# Mutating a minibinder against a Bacteroidota PAS domain protein

The target is a PAS domain-containing protein from Bacteroidota.

Target sequence: MQSKKTMANHSFDMLAESGEFMNLVLDNITSCVLLLDKDMRLQAFNNAIKTIFSNKTDEDLLYMLCGEAIGCAYQIEEAKDCGKTTKCCTCELRLAAFDSYLNNTTVYKQHIRRPFFNKHGEREMKDLQFSTRHFYFRKEKYIILIIDDITGKVTSPLPSE

Starting binder: MSKKQFAFYIVFIINLIPLALGIDGEEFDKDYDEEDEEKIYKMYSEEDFKELSLILFYLLNNQ

Predicted complex (target, then binder):
Amino acid sequence: MQSKKTMANHSFDMLAESGEFMNLVLDNITSCVLLLDKDMRLQAFNNAIKTIFSNKTDEDLLYMLCGEAIGCAYQIEEAKDCGKTTKCCTCELRLAAFDSYLNNTTVYKQHIRRPFFNKHGEREMKDLQFSTRHFYFRKEKYIILIIDDITGKVTSPLPSE
Amino acid sequence: MSKKQFAFYIVFIINLIPLALGIDGEEFDKDYDEEDEEKIYKMYSEEDFKELSLILFYLLNNQ
């Protein structure tokens, strides 16, 4: 199996030297930028995914279901794939991503509050602000997802879990 | 950088910038095929790529 350094910089690197500049840019922004396929599996991600979501910092996230990769507490507690838990039918992030894929809807800076496990196995509520849209390339359709962690910065708090 | 990879990054940035700004429109729904990749490779310079990437950097940092 490949070492941690191949996992640590697996974001948008597409094998070329000029890709180093793009990876440098993406890995130095605070926003988490994700590219998902139709099944909500990670095709690409920047370093912020592991800064914001610390449950799987030592794992290869490529092709993992997005909810599993970010450490959704419901997914972990129920031991089911993301999409199959009792809370997934009301998951605003999942619903918005599917709406973008199916209906070409753009969602801009929608606020959600959901629980995640951190690297210490602690359950934390996070306030996230996300944006999503579809993305076409070479007859394939993807989902672009931008996530910002706004925990502690919220001026209009959502209800508790 | 290969033509395919360069075209991917340009197309990705072109889609990501309007998303970061909350802008949407039919002009952002284009599917880029192999013919479009060649046109993108001839149309955009390495300096254009860097400039677009820096714009993205500005937009996606919580400043």
């Amino acid at each position: 199996m490949q070492s941690k350094k191949t996992m640590a910089n697996h974001s948008f690197d597409m094998l070329a030297e000029s890709g180093e500049f793009m990876n440098l840019v993406l890995d130095n922004i605070t926003s988490c930028v994700l590219l998902l396929d139709k099944d909500m599996r990670l095709q690409a991600f920047n370093n912020a995914i592991k800064t914001i979501f610390s449950n799987k910092t030592d794992e290869d996230l490529l092709y993992m279901l997005c909810g599993e990769a970010i450490g959704c507490a419901y997914q972990i507690e129920e031991a089911k794939d993301c999409g199959k838990t009792t809370k997934c039918c009301t998951c605003e992030l999942r619903l918005a991503a599917f709406d973008s894929y199916l209906n070409n809807t753009t969602v801009y800076k929608q606020h959600i509050r959901r629980p995640f496990f951190n690297k210490h196995g602690e359950r934390e509520m996070k306030d996230l602000q996300f944006s999503t849209r579809h993305f076409y390339f070479r007859k394939e359709k993807y989902i672009i997802l931008i996530i910002d962690d706004i925990t502690g910065k919220v001026t209009s708090p959502l209800p508790s879990e | 950088m290969s033509k395919k990879q360069f075209a991917f990054y340009i197309v990705f940035i072109i889609n990501l910038i309007p998303l970061a700004l909350g802008i949407d429109g039919e002009e952002f729904d284009k599917d880029y095929d192999e013919e479009d990749e060649e046109k993108i490779y001839k149309m955009y310079s390495e300096e254009d790529f860097k400039e677009l990437s820096l714009i993205l950097f500005y937009l996606l940092n919580n400043q």

Every verdict on binding here comes from a prediction, and the structures too are computed rather than measured.

## Helix 1 and the target's sheet

Round 1 tries L19→Q + D31→W. Binder L19 rests against target S131, T132, R133, I144 and I146, while D31, in the following loop, hydrogen-bonds to the backbone of target R138 and K139. The pair is predicted to weaken binding greatly, so the starting design remains the incumbent, the best so far. Q19 finds backbone hydrogen bonds to target S131 and I144, and W31 makes no lasting contact. Burying a polar amide probably costs more than those bonds repay, though either mutation could be responsible.

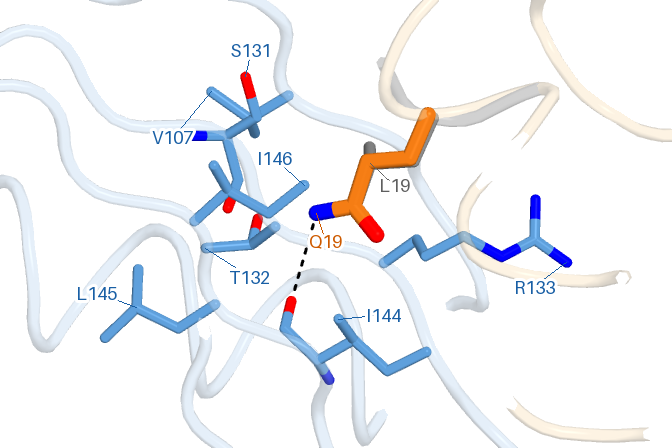
L19→Q, old side chain gray and new orange, with target residues including S131, I144 and I146 in blue. The close-ups each come from a single predicted structure, whose polar contacts are dashed; only those that persist from model to model count as bonds in the text.

Round 2 combines Q5→I + F12→L + K50→M. In helix 1, Q5 hydrogen-bonds to the backbone of target M14, and binder F12 meets the target's F12, V33, F135 and I144. K50 in helix 3 touches target F21. Predicted binding is about the same, and the incumbent stays. I5 loses its contact, L12 keeps only target F135, and M50 still meets target F21, suggesting the lost contacts are dispensable.

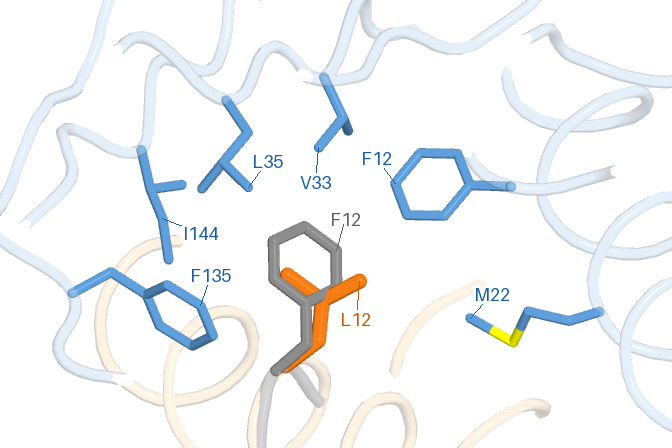
Binder F12→L with target F12, V33, F135 and I144.

Round 3 makes L19→Y + F49→I, replacing the leucine on the sheet and a helix 3 ring that touches target M22. This variant is expected to be a far weaker binder. I49 keeps that contact, but Y19 leaves target R133 and I144 for Y108, K109 and D148. The tyrosine may be too large for the leucine's site.

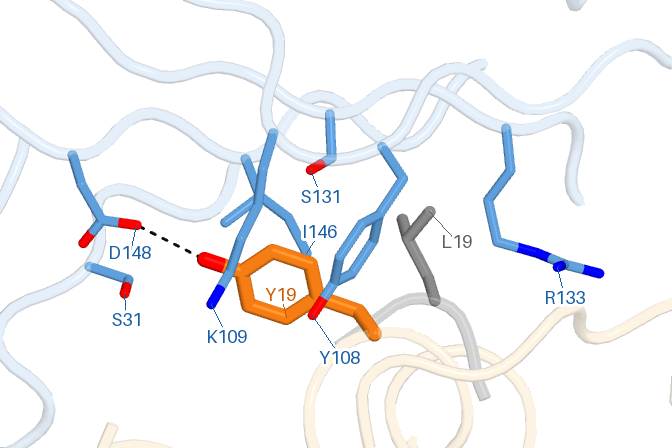
L19→Y with target Y108, K109, S131, I146 and D148.

## The binder's loop and helix 3

Round 4 tests K4→Q + D29→I + K30→G. K4 in helix 1 lies beside the like-charged target R138. In the loop, D29 forms a salt bridge with target R133 and a hydrogen bond with target H134, and K30 grazes target Y136. The set is predicted to destabilize the complex. Q4 removes the charge conflict, but I29 and G30 make no steady contact, and binder D31 loses its hydrogen bonds. A loosened loop may outweigh any electrostatic relief.

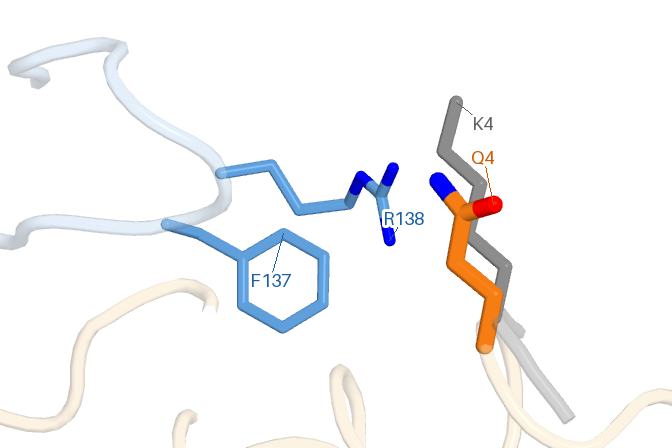
K4→Q with target F137 and R138.

Round 5 pairs K50→M + L60→Y in helix 3. K50 touches target F21, while L60 lies against target I29, S31 and I146 and hydrogen-bonds to S31 through its backbone. Binding is predicted to hold level. Y60 reproduces these contacts and M50 adds target F12, so this end of the helix seems to have room for a phenol ring.

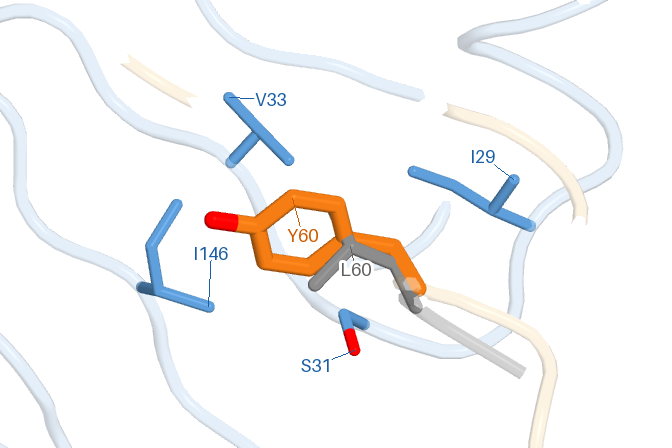
L60→Y with target I29, S31, V33 and I146.

## The hydrophobic faces of helices 1 and 3

Round 6 introduces L16→F + G22→W + L54→Y. L16 in helix 1 contacts target V33 and I146, loop residue G22 brushes target Y108, and L54 in helix 3 meets target F21. The variant is predicted to bind far more weakly. It cannot be placed reliably on the target, so contacts offer no explanation, but enlarging all three residues could well cause crowding.

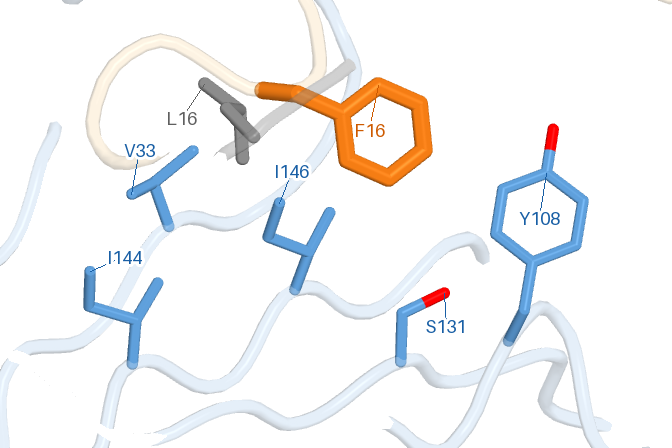
L16→F with target V33, I144 and I146.

Round 7 tries M1→I + F12→W + D24→T. Binder M1 touches target S18, binder F12 sits by target V33, F135 and I144, and D24 hydrogen-bonds to target T106 and pairs with the charge of target R133. Together they are predicted to weaken binding. I1 moves to target L15, W12 adds target L35 and A44, and T24 loses both polar interactions. The indole's bulk or those polar losses may be to blame.

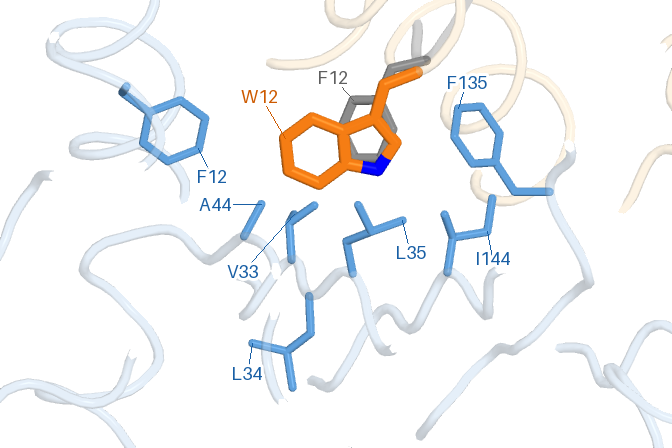
Binder F12→W with target V33, L35, A44, F135 and I144.

Round 8 makes L19→M + S53→M + N62→Q. L19 occupies its site on the sheet, S53 touches target F21, and the backbone of N62 hydrogen-bonds to target T30. The prediction shows no real change. M19 keeps all the leucine's partners, M53 extends to target M22, V25 and L26, and Q62 disengages. A flexible, nonpolar chain appears to be an adequate substitute at binder position 19.

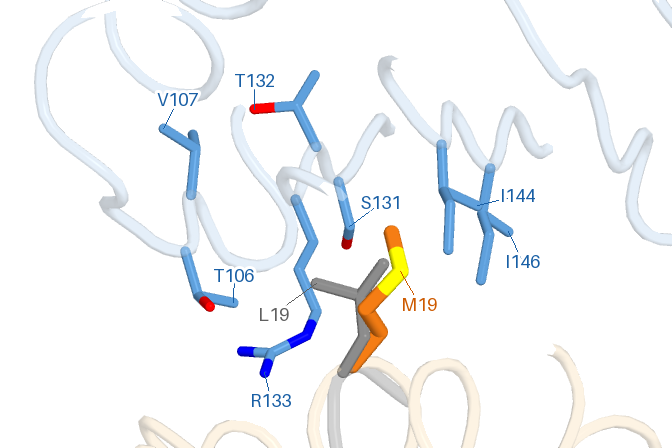
L19→M with target S131, T132, R133, I144 and I146.

Round 9 tests Q5→E + V11→I in helix 1, where Q5 bonds to target M14 and V11 leans on target F135 and F137. The result is expected to bind about as well as the incumbent. E5 lets go, while I11 keeps both rings, which apparently accommodate a slightly larger branched chain.

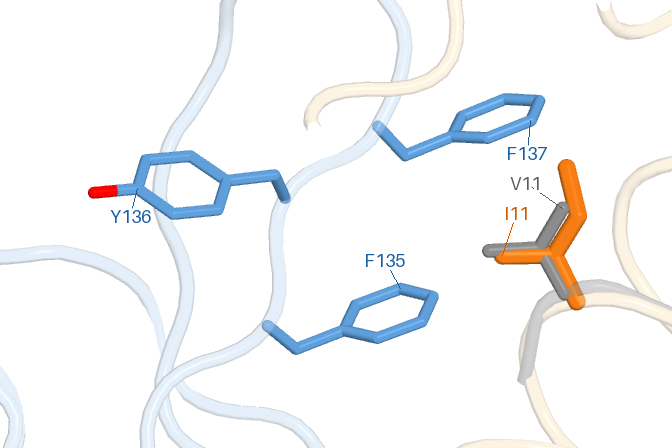
V11→I with target F135, Y136 and F137.

Round 10 combines F12→L + D24→N, changing the ring near target F135 and I144 and the carboxylate that engages target T106 and R133. Predicted binding is essentially unchanged. L12 retains only target F135, and N24 has no stable partner. Since the D24 interactions seem expendable, tryptophan becomes the likelier culprit in round 7, although it is never tested alone.

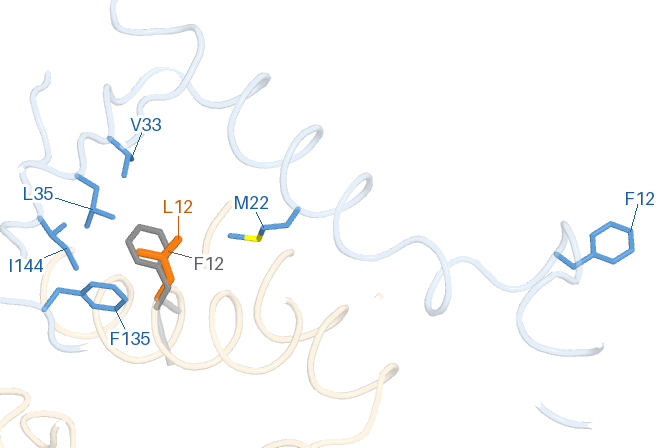
Binder F12→L with target V33, L35, F135 and I144.

Round 11 pairs N15→E + L60→W. N15 in helix 1 hydrogen-bonds to target R133 and touches target F135, and the backbone of L60 bonds to that of target S31. The pair is predicted to destabilize the complex severely. E15 gains a salt bridge to target R133, but W60 loses the backbone pairing, and binder V11, L16 and L19 all shed contacts. The indole may shift the binder, or the new charge may be costly to bury.

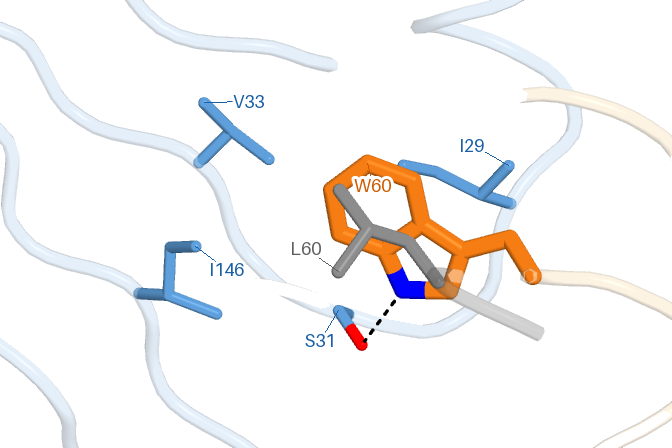
L60→W with target I29, S31, V33 and I146.

## The rim, the sheet and the target's helix

Round 12 introduces M1→K + P18→F + E26→Q. Binder M1 touches target S18, whereas P18 in helix 1 and E26 in the loop have no regular partners. This design is predicted to bind more tightly and becomes the incumbent, carrying all three mutations forward. None of the new residues steadily touches the target, so contacts do not explain the gain. Proline lacks the backbone NH that a helix needs, and removing it may steady helix 1.

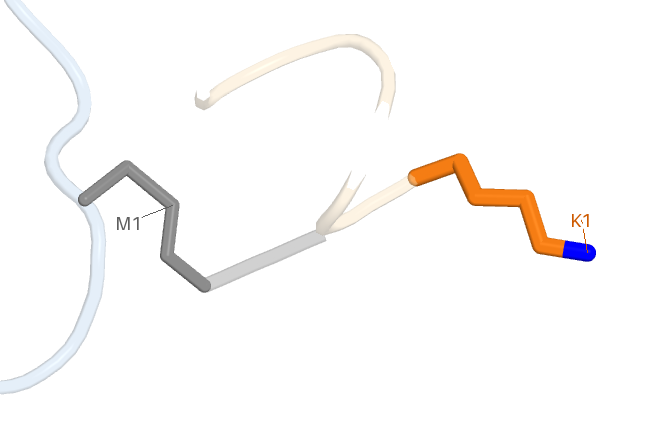
M1→K, with the old binder laid onto the new pose and no target residue near enough to draw.

Round 13 tries Y9→N + G25→D + F57→Y. In the new incumbent, Y9 contacts target F12 and M22, G25 skims target R133, and F57 lies on target V25 and I29. The set is predicted to neither strengthen nor weaken binding. N9 makes only glancing contacts and D25 no steady ones, while Y57 keeps both partners. The ring at binder position 9 therefore looks optional.

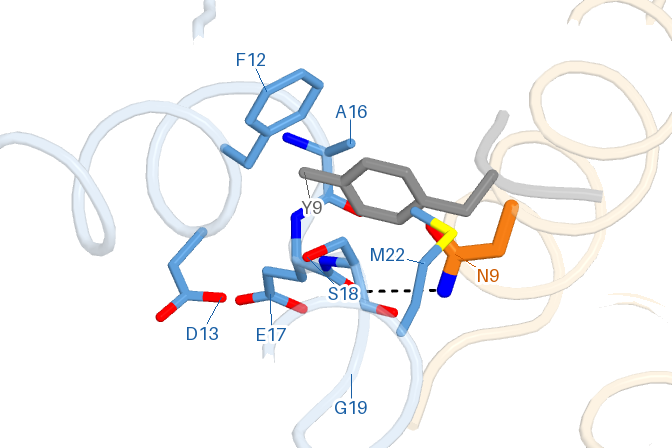
Y9→N with target F12, S18, G19 and M22.

Round 14 makes F12→V + L19→Y + D33→N. Binder F12 now meets target F12, M22, L35, F135 and I144, L19 holds its usual site, and loop residue D33 grazes target R138. The variant is predicted to bind much worse. V12 reaches only target F135, N33 changes little, and Y19 again turns toward target Y108. The echo of round 3 points to tyrosine, though the small valine may contribute.

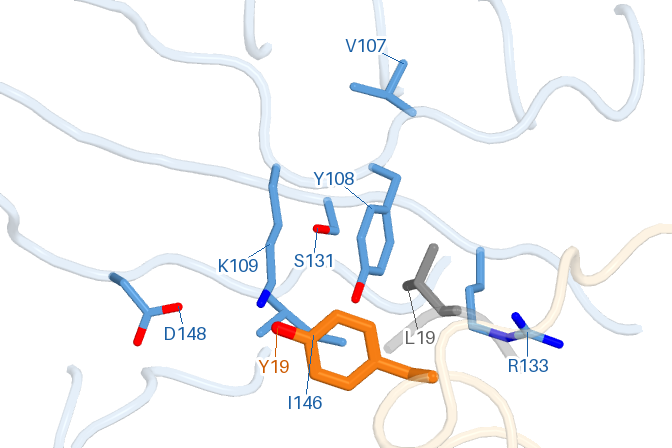
L19→Y with target Y108, S131, R133 and I146.

Round 15 tests E27→P + F49→L. E27 in the loop has no steady partner, and F49 touches S18 and M22 on the target's helix. The pair is predicted to stabilize the complex, and both mutations join the incumbent. P27 brushes target R133, and L49 keeps only target S18. The backbone of binder I23 gains a hydrogen bond to target R133, while binder D29 loses its polar contacts. Proline may hold the loop in a useful shape, but its effect cannot be separated from the leucine's.

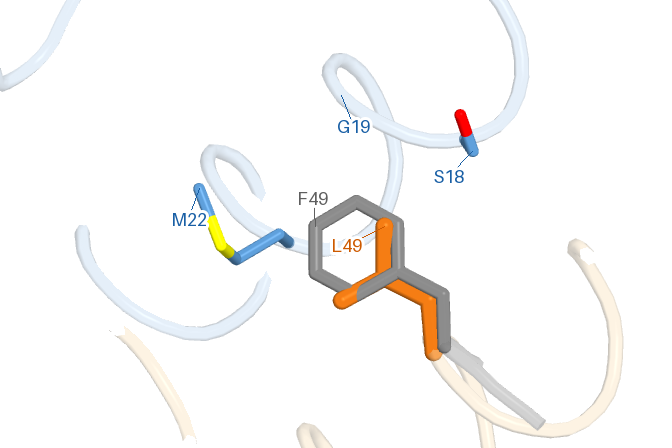
F49→L with target S18, G19 and M22.

Round 16 combines Y9→R + I14→K + K50→I. Y9 lies against target L15, G19 and M22, I14 in helix 1 has no lasting contact, and K50 touches target F21. Binding is expected to stay about the same, so the incumbent stands. R9 keeps target G19 and M22, and I50 adds target S18. Arginine's aliphatic stem may partly stand in for the ring.

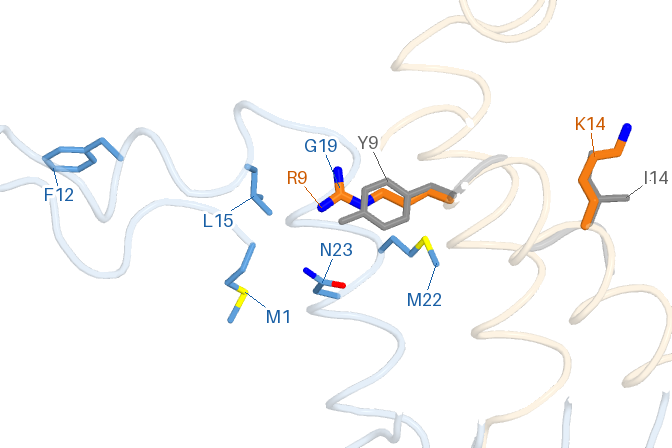
Y9→R + I14→K with target L15, G19 and M22.

## The whole interface

The best design comes from round 15 and carries M1→K + P18→F + E26→Q + E27→P + F49→L. Its interface is modelled with confidence, and it is expected to be a far stronger binder than the starting design.

Final binder: KSKKQFAFYIVFIINLIFLALGIDGQPFDKDYDEEDEEKIYKMYSEEDLKELSLILFYLLNNQ

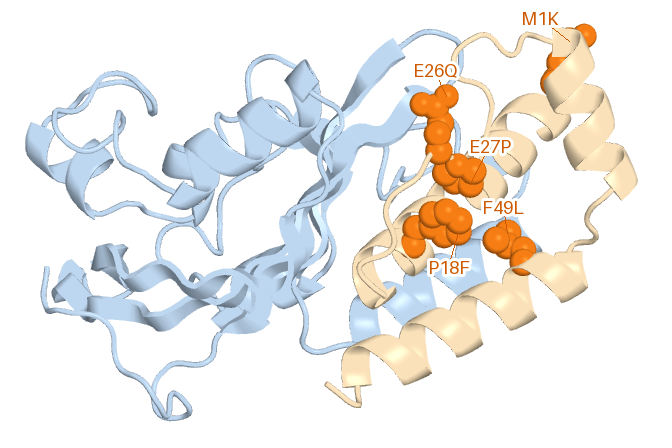
The final complex, target pale blue and binder pale orange, with side chains that differ from the start as orange spheres.

The predictions favor a nonpolar helix 1 face on the target's sheet: binder F8, V11, F12, L16 and L19 cover target V33, L35, F135, F137, I144 and I146. Binder position 19 appears to need leucine or methionine, while 12 accepts phenylalanine or leucine and 11 valine or isoleucine. In helix 3, L54 and F57 cover target F21, V25 and I29, and binder position 60 takes leucine or tyrosine. Around this core, binder N15 and the loop backbone hydrogen-bond to target R133, and binder E34 and E37 form salt bridges with target R138.

The predictions disfavor designs with glutamine or tyrosine at binder position 19, tryptophan at 12 or 60, added bulk at 16, 22 and 54 together, or isoleucine and glycine at 29 and 30, although each comes with other mutations. They favor keeping the core's fit while adjusting its surroundings, plausibly through a helix 1 free of proline and a stiffer loop.